The target was a YabP/YqfC family sporulation protein from Eubacteriales: MTQVHFYDQTCVHVDGYRQIVSFDTTQVLLRCKKNMLVIEGNALRIASFDEAEITVRGDIAAVRWKVEEAEKHA

The starting binder was an antibody Fv: VH: QVQLQESGAELMKPGASVKLSCKTSGYDITEHIMEWLKQRPGHGLEWVGEIYPGFGYIKYNEKFKGRATFTADTSSNMAYMQLSSLTTEDSAIYYCARINDEGFNTPIYWGQGTSVTVSS VL: DIVMTQSPSSLSVSAGEKVTLSCKSSQSDLPEKLLKLILAWYQQKPGQAPKLLIYGASTRYSGVPDRFTGSGSGTDFTLTISSVQAEDLAVYYCQNPLFLPKTFGAGTKLELK

Folding the sequences together gives this model.
């Protein structure tokens, strides 16, 4: 189970992520059990993390789930 | 057993486009990120970008934006990279590689590489 | 972009010697734990794809001999081969695998005398 906690517009804490996929100053991309979580903004930094929890600071614009698309693309 | 099999060598002229393929087996292509990498002699390795087919996620290195296009046919476990407006600087070996889900996004399963030669 | 600076560009040593390869990251304003995550090492032998050696600065990938040791702190990282063998002749790359765009160092070529 993934929980997302907002602290004003400057901090997001995620509990229950699986993997840091990639990041830069405008996005942090996390893999969770069945979905990806996209944290978007400006001046983003990963402030702390461990195997299950991660804290992202900066100007937080959005947090979105990216859900699995339909399997067939032919 | 995870395997990535890349298409054969390509001889191209400047200004043309090339489409490289990567056939995967031993895993579901929709469940993992695949990266494309470029290697020129004397220039080391360069990340072209990545695709996560199951989520429609694609990210390109800015250096290749507008020229590189990643696609996947998930029903056939095929991934593709098309590179347009070729120049001699695009002469390189191109790899597809699957990311390590248990590590920190390091490519651990690699194709054998496809040689692309661009000459006038 | 994070620049990964490797030194030396090439190195010629005798079998059995200890070698140390350097990789410096241009990014310094991250937590120490994260700086280590953006550091991996690869070995590439002629005609082959690269092979992961070390991730997270110091964790050996499965099957990698324990003569290969990754270490470092801050932005300065090293790969040490405690006793070079003939099979270790390769180009070694360090990599930032997480901060976009993902970047590699220019490589260090290891040769035997």
């Amino acid at each position: 189970m993934t929980q997302v906690h907002f602290y004003d517009q400057t901090c997001v804490h995620v509990d229950g992520y699986r993997q840091i996929v990639s990041f830069d100053t405008t996005q942090v991309l996390l893999r969770c059990k069945k979905n990806m979580l996209v944290i978007e903004g400006n001046a983003l930094r990963i402030a702390s993390f461990d195997e299950a929890e991660i804290t992202v600071r900066g100007d937080i614009a959005a947090v979105r789930w990216k859900v699995e698309e339909a399997e067939k693309h032919a | 057993q995870v395997q990535l099999q890349e298409s054969g060598a390509e001889l191209m002229k400047p200004g043309a486009s090339v489409k490289l393929s990567c056939k995967t087996s031993g895993y579901d292509i929709t469940e993992h990120i695949m990266e494309w990498l470029k290697q020129r002699p004397g220039h080391g390795l360069e990340w072209v970008g990545e695709i996560y087919p199951g989520f429609g996620y694609i990210k390109y290195n800015e250096k290749f934006k507008g020229r590189a296009t990643f696609t996947a046919d998930t029903s056939s476990n095929m991934a593709y990279m098309q590179l347009s407006s070729l120049t001699t600087e695009d002469s390189a070996i191109y790899y597809c590689a699957r990311i390590n889900d248990e590590g920190f996004n390091t490519p651990i399963y690699w194709g054998q590489g496809t040689s692309v030669t661009v000459s006038s | 972009d994070i620049v990964m600076t490797q030194s030396p560009s090439s190195l010629s040593v005798s079998a059995g010697e200890k070698v140390t390869l350097s990789c410096k990251s241009s990014q310094s304003d991250l937590p120490e734990k994260l700086l280590k995550l953006i550091l991996a090492w690869y070995q590439q032998k002629p005609g082959q794809a690269p092979k992961l050696l070390i991730y997270g600065a110091s964790t050996r990938y499965s099957g990698v001999p324990d003569r290969f040791t990754g270490s470092g702190s801050g932005t300065d990282f090293t790969l040490t081969i405690s006793s070079v063998q003939a099979e270790d002749l390769a180009v070694y790359y360090c990599q930032n695998p997480l901060f976009l765009p993902k970047t590699f160092g220019a490589g260090t070529k290891l040769e035997l005398k």

The site lay mostly along the target's strands. Light-chain Leu98 and Leu100, in CDR-L3, paired backbone to backbone with target Phe23, while CDR-L1 covered a hydrophobic patch of Phe23, Ile46 and Phe49. CDR-H3 met target Gln19 and Val21, and CDR-H2 rested against Met36 and the stretch from Lys66 to Glu69.

Residues without a heavy-chain or light-chain label are the target's, and numbering is sequential along each chain. Nothing was measured at the bench: both the structures and the outcomes were computed. Each mutant was built on the best design so far, the incumbent, and compared with it.

According to the structural model, heavy-chain F55Q sharply decreased binding. The phenylalanine had nestled among Asn35, Met36, Lys66, Val67 and Glu68, and with glutamine there the antibody could not be placed reliably. A flexible amide was presumably a poor substitute for a broad, nonpolar ring.

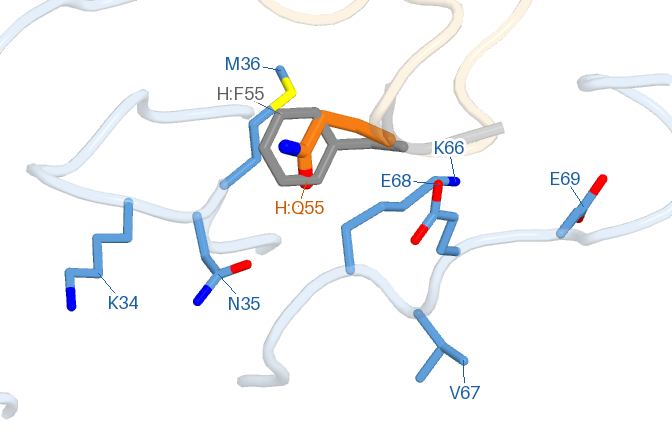
Heavy-chain F55Q near Asn35, Met36 and Lys66 to Glu69, with the old side chain gray, the new one orange and target residues blue. Only one of the repeated predictions is pictured each time, with dashes for its possible hydrogen bonds; the discussion ignores those that don't recur across predictions.

Carrying heavy-chain G56S, the binder was about unchanged in predicted binding, and the incumbent stayed. Glycine had only grazed Lys66 and Glu69, whereas serine leaned on Glu69 and hydrogen-bonded to it. Such a bond may do little more than replace one to water.

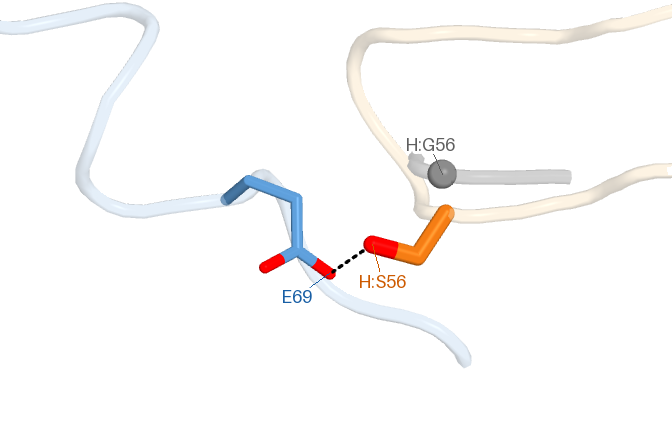
Heavy-chain G56S beside target Glu69.

Taken on its own, light-chain F99M appeared to favor binding in the model, and this mutant became the incumbent. Phenylalanine had touched both Phe23 and Asp24, while methionine kept only Phe23. Perhaps the flexible side chain fitted that ring better, or avoided holding a nonpolar surface against a carboxylate.

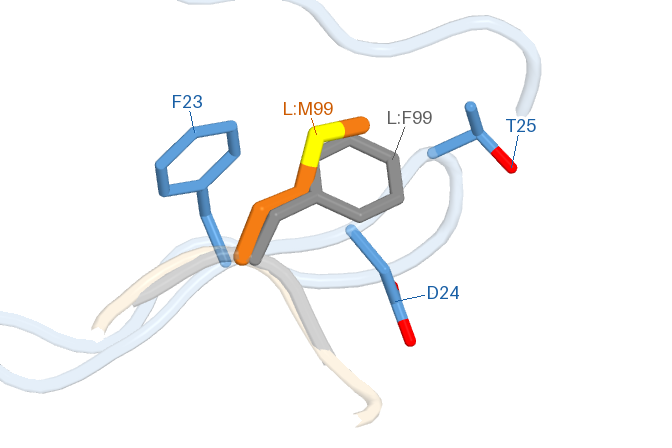
Light-chain F99M with target Phe23, Asp24 and Thr25.

In a word, the prediction for heavy-chain Y52G was worse. The tyrosine had lain against Met36 and hydrogen-bonded to Arg31, and glycine made no lasting contact. Its neighbors suffered too: heavy-chain Gly54 lost its backbone bond to Glu69, and heavy-chain Phe55 let go of Val67 and Glu68. New contacts with Val21, Lys66 and Gln19 did not compensate, which suggested that the ring helped seat the whole loop.

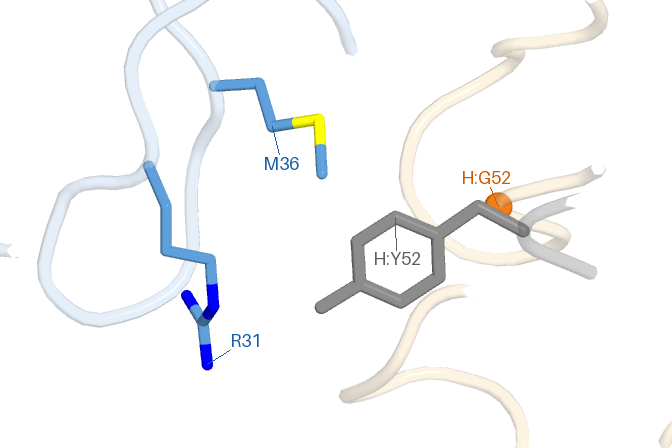
Heavy-chain Y52G with target Arg31 and Met36.

With the incumbent as the baseline, heavy-chain I33L, G54K and D101S together raised predicted affinity, and all three were carried forward. The lysine kept the backbone bond to Glu69 and added packing against Glu68, despite coming near the like charge of Arg31. The leucine brushed Val21 as isoleucine had, the serine gave up the aspartate's backbone bond to Gln19, and heavy-chain Asn105 lost a bond to Ile20. Heavy-chain Phe55 picked up Lys66. Closer CDR-H2 packing was a plausible cause, but no swap could be credited alone.

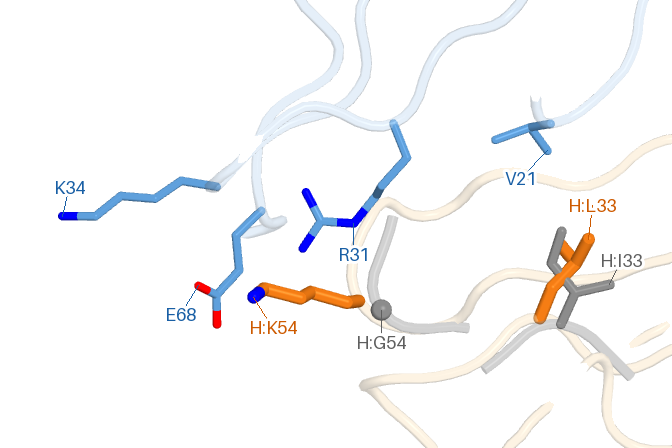
Heavy-chain G54K and I33L with target Val21, Arg31, Lys34 and Glu68.

Heavy-chain Y52P with light-chain K33Y was predicted to render the binder far less potent. The original tyrosine had engaged Arg31 and Met36, and the lysine had lain along Phe49 and bonded to its backbone. The mutant had no dependable docking. Proline both removed a ring and constrained the backbone, which might have been enough, though the light-chain swap could have contributed.

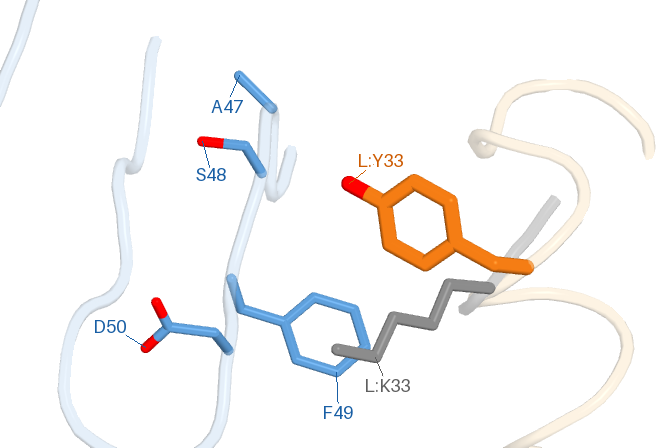
Light-chain K33Y, overlaid on the earlier design's pose, with target Ala47, Ser48, Phe49 and Asp50.

In the structural model, heavy-chain G56L and S101N with light-chain K102F decreased binding. Each new side chain found a partner where its predecessor had made little or no contact: leucine with Glu69, asparagine with Arg31 and phenylalanine with Ser22. However, heavy-chain Tyr52 stopped packing against Arg31, and other contacts with Lys34 and Gln19 disappeared. Setting greasy groups against polar ones may have been a poor exchange.

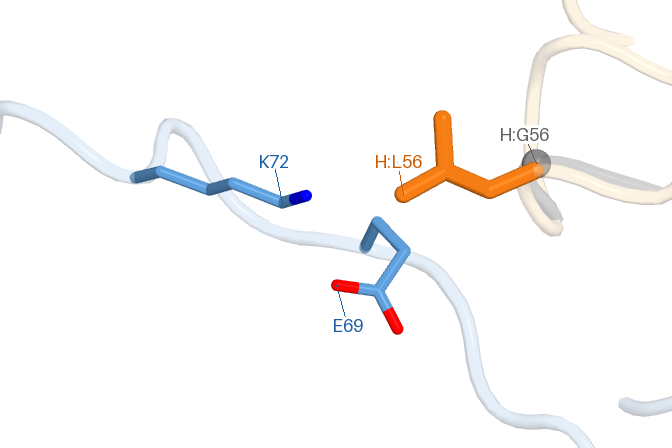
Heavy-chain G56L with target Glu69 and Lys72.

With heavy-chain Y52F, the binder was essentially level with the incumbent in computed binding, and the swap was not kept. Phenylalanine stayed on Met36 but lost the hydrogen bond and packing with Arg31, while heavy-chain Asn105 regained its bond to the Ile20 backbone. Set beside the glycine result, this argued that the ring mattered and the hydroxyl was dispensable.

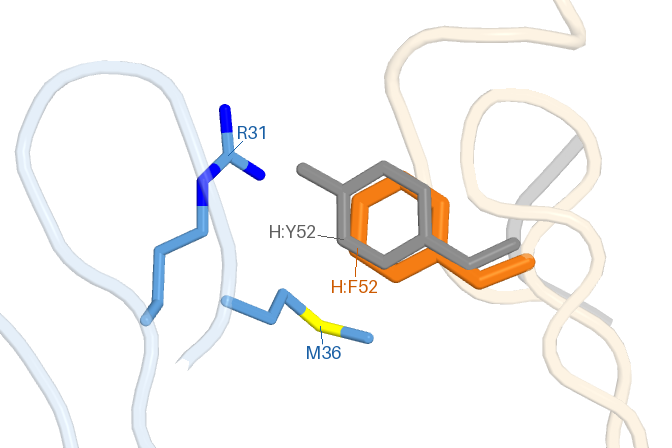
Heavy-chain Y52F with target Arg31 and Met36.

Taken together, heavy-chain K54S and light-chain L100F appeared to disfavor modelled binding strongly. Serine retained the backbone bond to Glu69 but lost the packing against Glu68. Phenylalanine retained the leucine's Ser22 contact and Phe23 backbone bond and spread onto Phe23 and Asp24, while light-chain Lys102 gained a bond to Ser22. The contacts did not explain so large a drop, although losing the lysine or crowding the strand edge could have played a part.

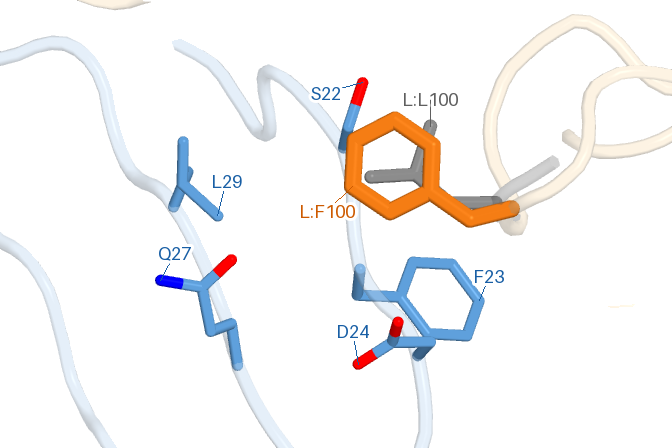
Light-chain L100F with target Ser22, Phe23, Asp24, Gln27 and Leu29.

For heavy-chain F55T with light-chain L100M and K102F, the computed verdict was simply worse. The antibody docked differently. Threonine met Asp59, leaving the surface around Met36 and Lys66 that the ring had covered, and both new light-chain residues met Arg45, whereas the leucine had held Ser22 and Phe23 and the lysine had been free. I read this as loss of the original anchoring, with the blame impossible to divide.

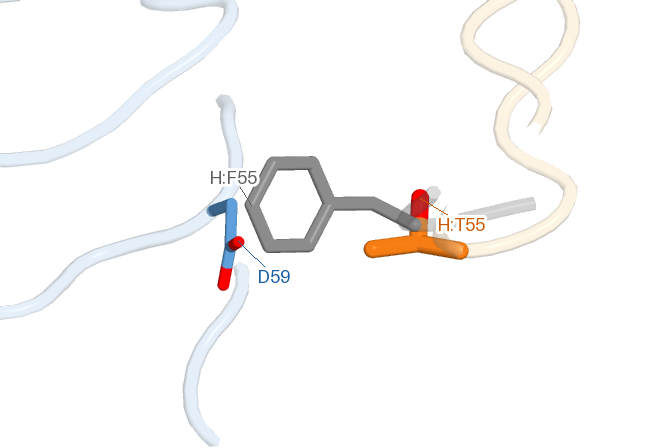
Heavy-chain F55T beside target Asp59, with the old binder overlaid on the mutant's pose.

Relative to the incumbent, heavy-chain E50K and Y52S with light-chain L34G greatly lowered predicted affinity. No convincing complex emerged. The glutamate had only skimmed Ser22, but the tyrosine had held Arg31 and Met36, and the leucine had sat among Phe23, Ile46 and Phe49. Stripping packing from both chains while reversing a charge probably left too little to define the fit.

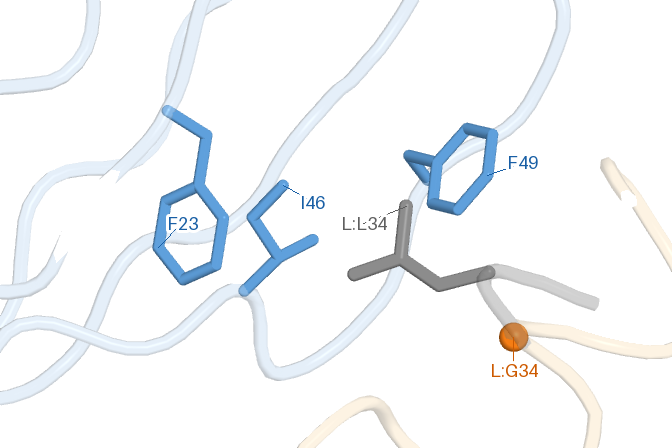
Light-chain L34G with target Phe23, Ile46 and Phe49.

Light-chain K33H left the binder less potent, as modelled. Histidine reproduced the lysine's packing against Phe49 and its bond to that backbone, and the only contact lost was elsewhere, between heavy-chain Phe55 and Lys34. That offered no clear explanation, though lysine's reach or positive charge may have suited the neighborhood of Asp50.

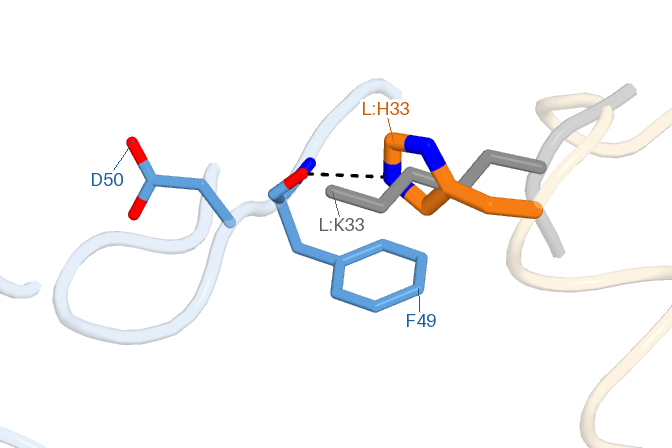
Light-chain K33H with target Phe49 and Asp50.

According to the model, light-chain L35Q and P97V increased binding, and the pair joined the incumbent. Neither position made steady contact with the target before or after. Across the interface, Gln19 gained a bond with the backbone of heavy-chain Phe104 and lost one with heavy-chain Asn105. The benefit was presumably indirect, perhaps through loop shape, and could have come from either swap.

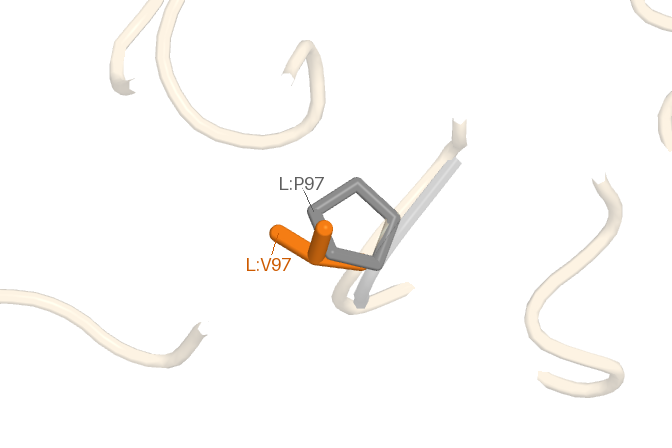
Light-chain P97V, with no target residue near enough to be drawn.

Put briefly, heavy-chain N105E with light-chain L98Y was predicted to be much worse. Glutamate traded the asparagine's bond to the Val21 backbone for a salt bridge with Arg31. Tyrosine kept the leucine's contacts with Ile20 and Phe23, adding Val21 and a bond to Gln19. Although heavy-chain Tyr52 also bonded to Arg31, heavy-chain Asn100 and Ser101 lost their backbone bonds to Gln19 and Arg31, respectively. The newcomers may have competed for partners that CDR-H3 already used well.

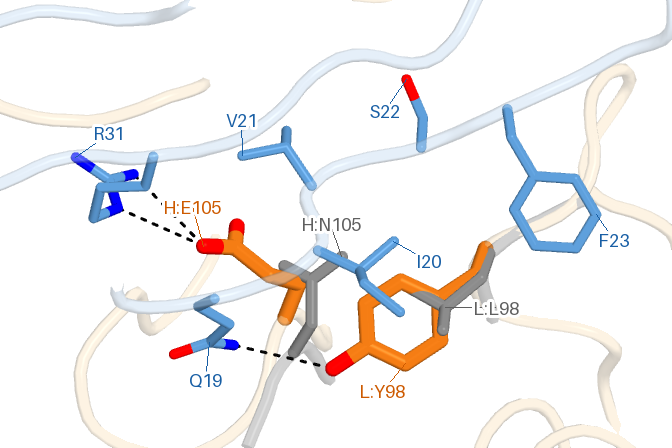
Light-chain L98Y and heavy-chain N105E with target Gln19 to Phe23 and Arg31.

Heavy-chain F104Y kept predicted affinity near the incumbent's baseline and was not adopted. The phenylalanine's backbone had bonded to Gln19, whereas tyrosine rested against Gln19 and bonded to the Ile20 backbone. Heavy-chain Asn100 also lost its bond to Gln19, so gains and losses seemed to cancel.

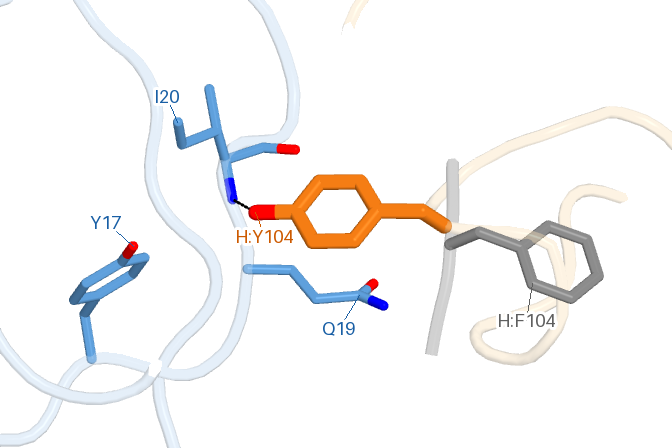
Heavy-chain F104Y with target Tyr17, Gln19 and Ile20.

Heavy-chain F55Y with light-chain K102I was computed to make the binder far less potent. Tyrosine preserved the ring's packing and added a bond to the Lys34 backbone, while isoleucine lost the lysine's glancing contact with Val21 and Ser22. Heavy-chain Phe104 lost its bond to Gln19, and light-chain Leu30 came off Phe23. Either the hydroxyl or the missing lysine might have shifted the antibody, and this mutant could not separate them.

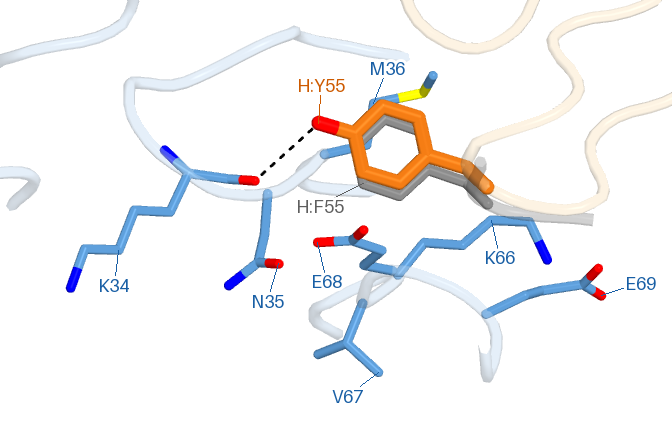
Heavy-chain F55Y with target Lys34 to Met36 and Lys66 to Glu69.

In the model, heavy-chain P53A left binding more or less unaffected, so the incumbent stood. Neither proline nor alanine held a steady target contact, and the loop apparently did not need proline's rigidity there.

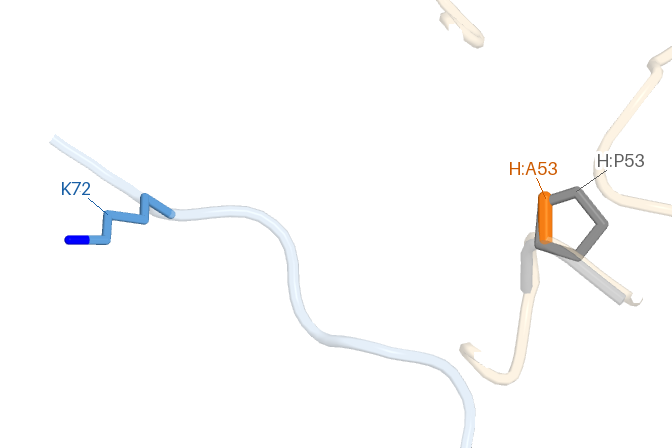
Heavy-chain P53A with target Lys72.

Carrying heavy-chain Y57F and light-chain L30P, the binder was severely impaired in predicted binding. The ring stayed on Leu29 but exchanged Lys66 for Met36. Proline gave up the leucine's contact with Phe23, light-chain Ile38 left Phe23 as well, and heavy-chain Phe104 lost its bond to Gln19. A distorted CDR-L1 seemed a reasonable interpretation, although the loss of the hydroxyl was never tested alone.

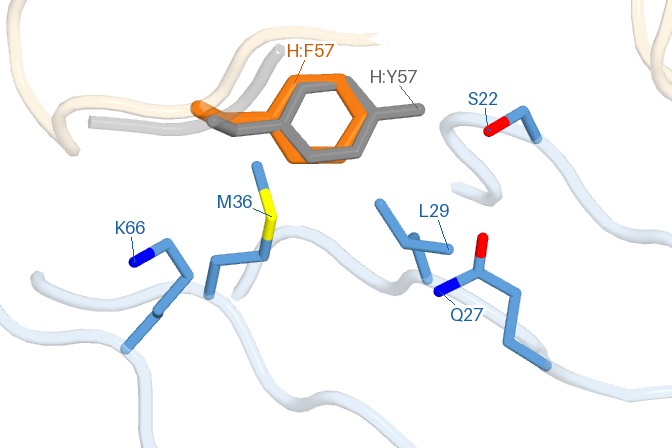
Heavy-chain Y57F with target Ser22, Gln27, Leu29, Met36 and Lys66.

The best design overall carried heavy-chain I33L, G54K and D101S with light-chain L35Q, P97V and F99M. It was predicted to bind far better than the start, and its interface was modelled with confidence.

Its sequence was: VH: QVQLQESGAELMKPGASVKLSCKTSGYDITEHLMEWLKQRPGHGLEWVGEIYPKFGYIKYNEKFKGRATFTADTSSNMAYMQLSSLTTEDSAIYYCARINSEGFNTPIYWGQGTSVTVSS VL: DIVMTQSPSSLSVSAGEKVTLSCKSSQSDLPEKLQKLILAWYQQKPGQAPKLLIYGASTRYSGVPDRFTGSGSGTDFTLTISSVQAEDLAVYYCQNVLMLPKTFGAGTKLELK

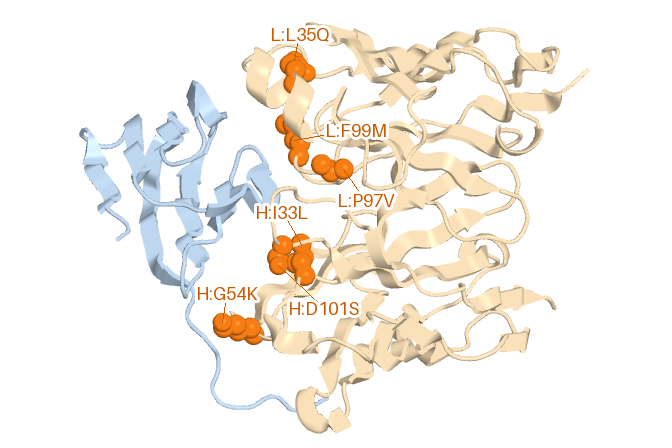
The final complex, with the target pale blue, the binder pale orange and the side chains that differ from the start as orange spheres.

The predictions favored a binder that held two patches at once. Around Met36 and Lys66 to Glu69, they preferred phenylalanine at heavy-chain 55 and an aromatic ring, tyrosine or phenylalanine, at heavy-chain 52. Beside these, heavy-chain Tyr57 covered Leu29, and heavy-chain Lys54, acquired in a group of swaps, lay against Glu68. Around Phe23, Ile46 and Phe49, the favored surface was aliphatic: light-chain Leu30, Leu34, Leu37, Ile38 and Met99, edged by light-chain Lys33, which outperformed histidine. Between the patches, the best model relied on backbone hydrogen bonds, from light-chain Leu98 and Leu100 to Phe23 and between CDR-H3 and Gln19, Val21 and Arg31.

The clearest predicted thing to avoid was removing the ring at heavy-chain 52 or 55. Aromatics at light-chain 98 or 100, glycine or proline in place of the contacting CDR-L1 leucines, and hydrophobic replacements for light-chain Lys102 also fared poorly, though always alongside other swaps. Extra contacts were no guarantee of a gain, and the predictions favored preserving the existing packing and backbone bonds while adjusting the loop residues around them, including some that made no steady contact with the target.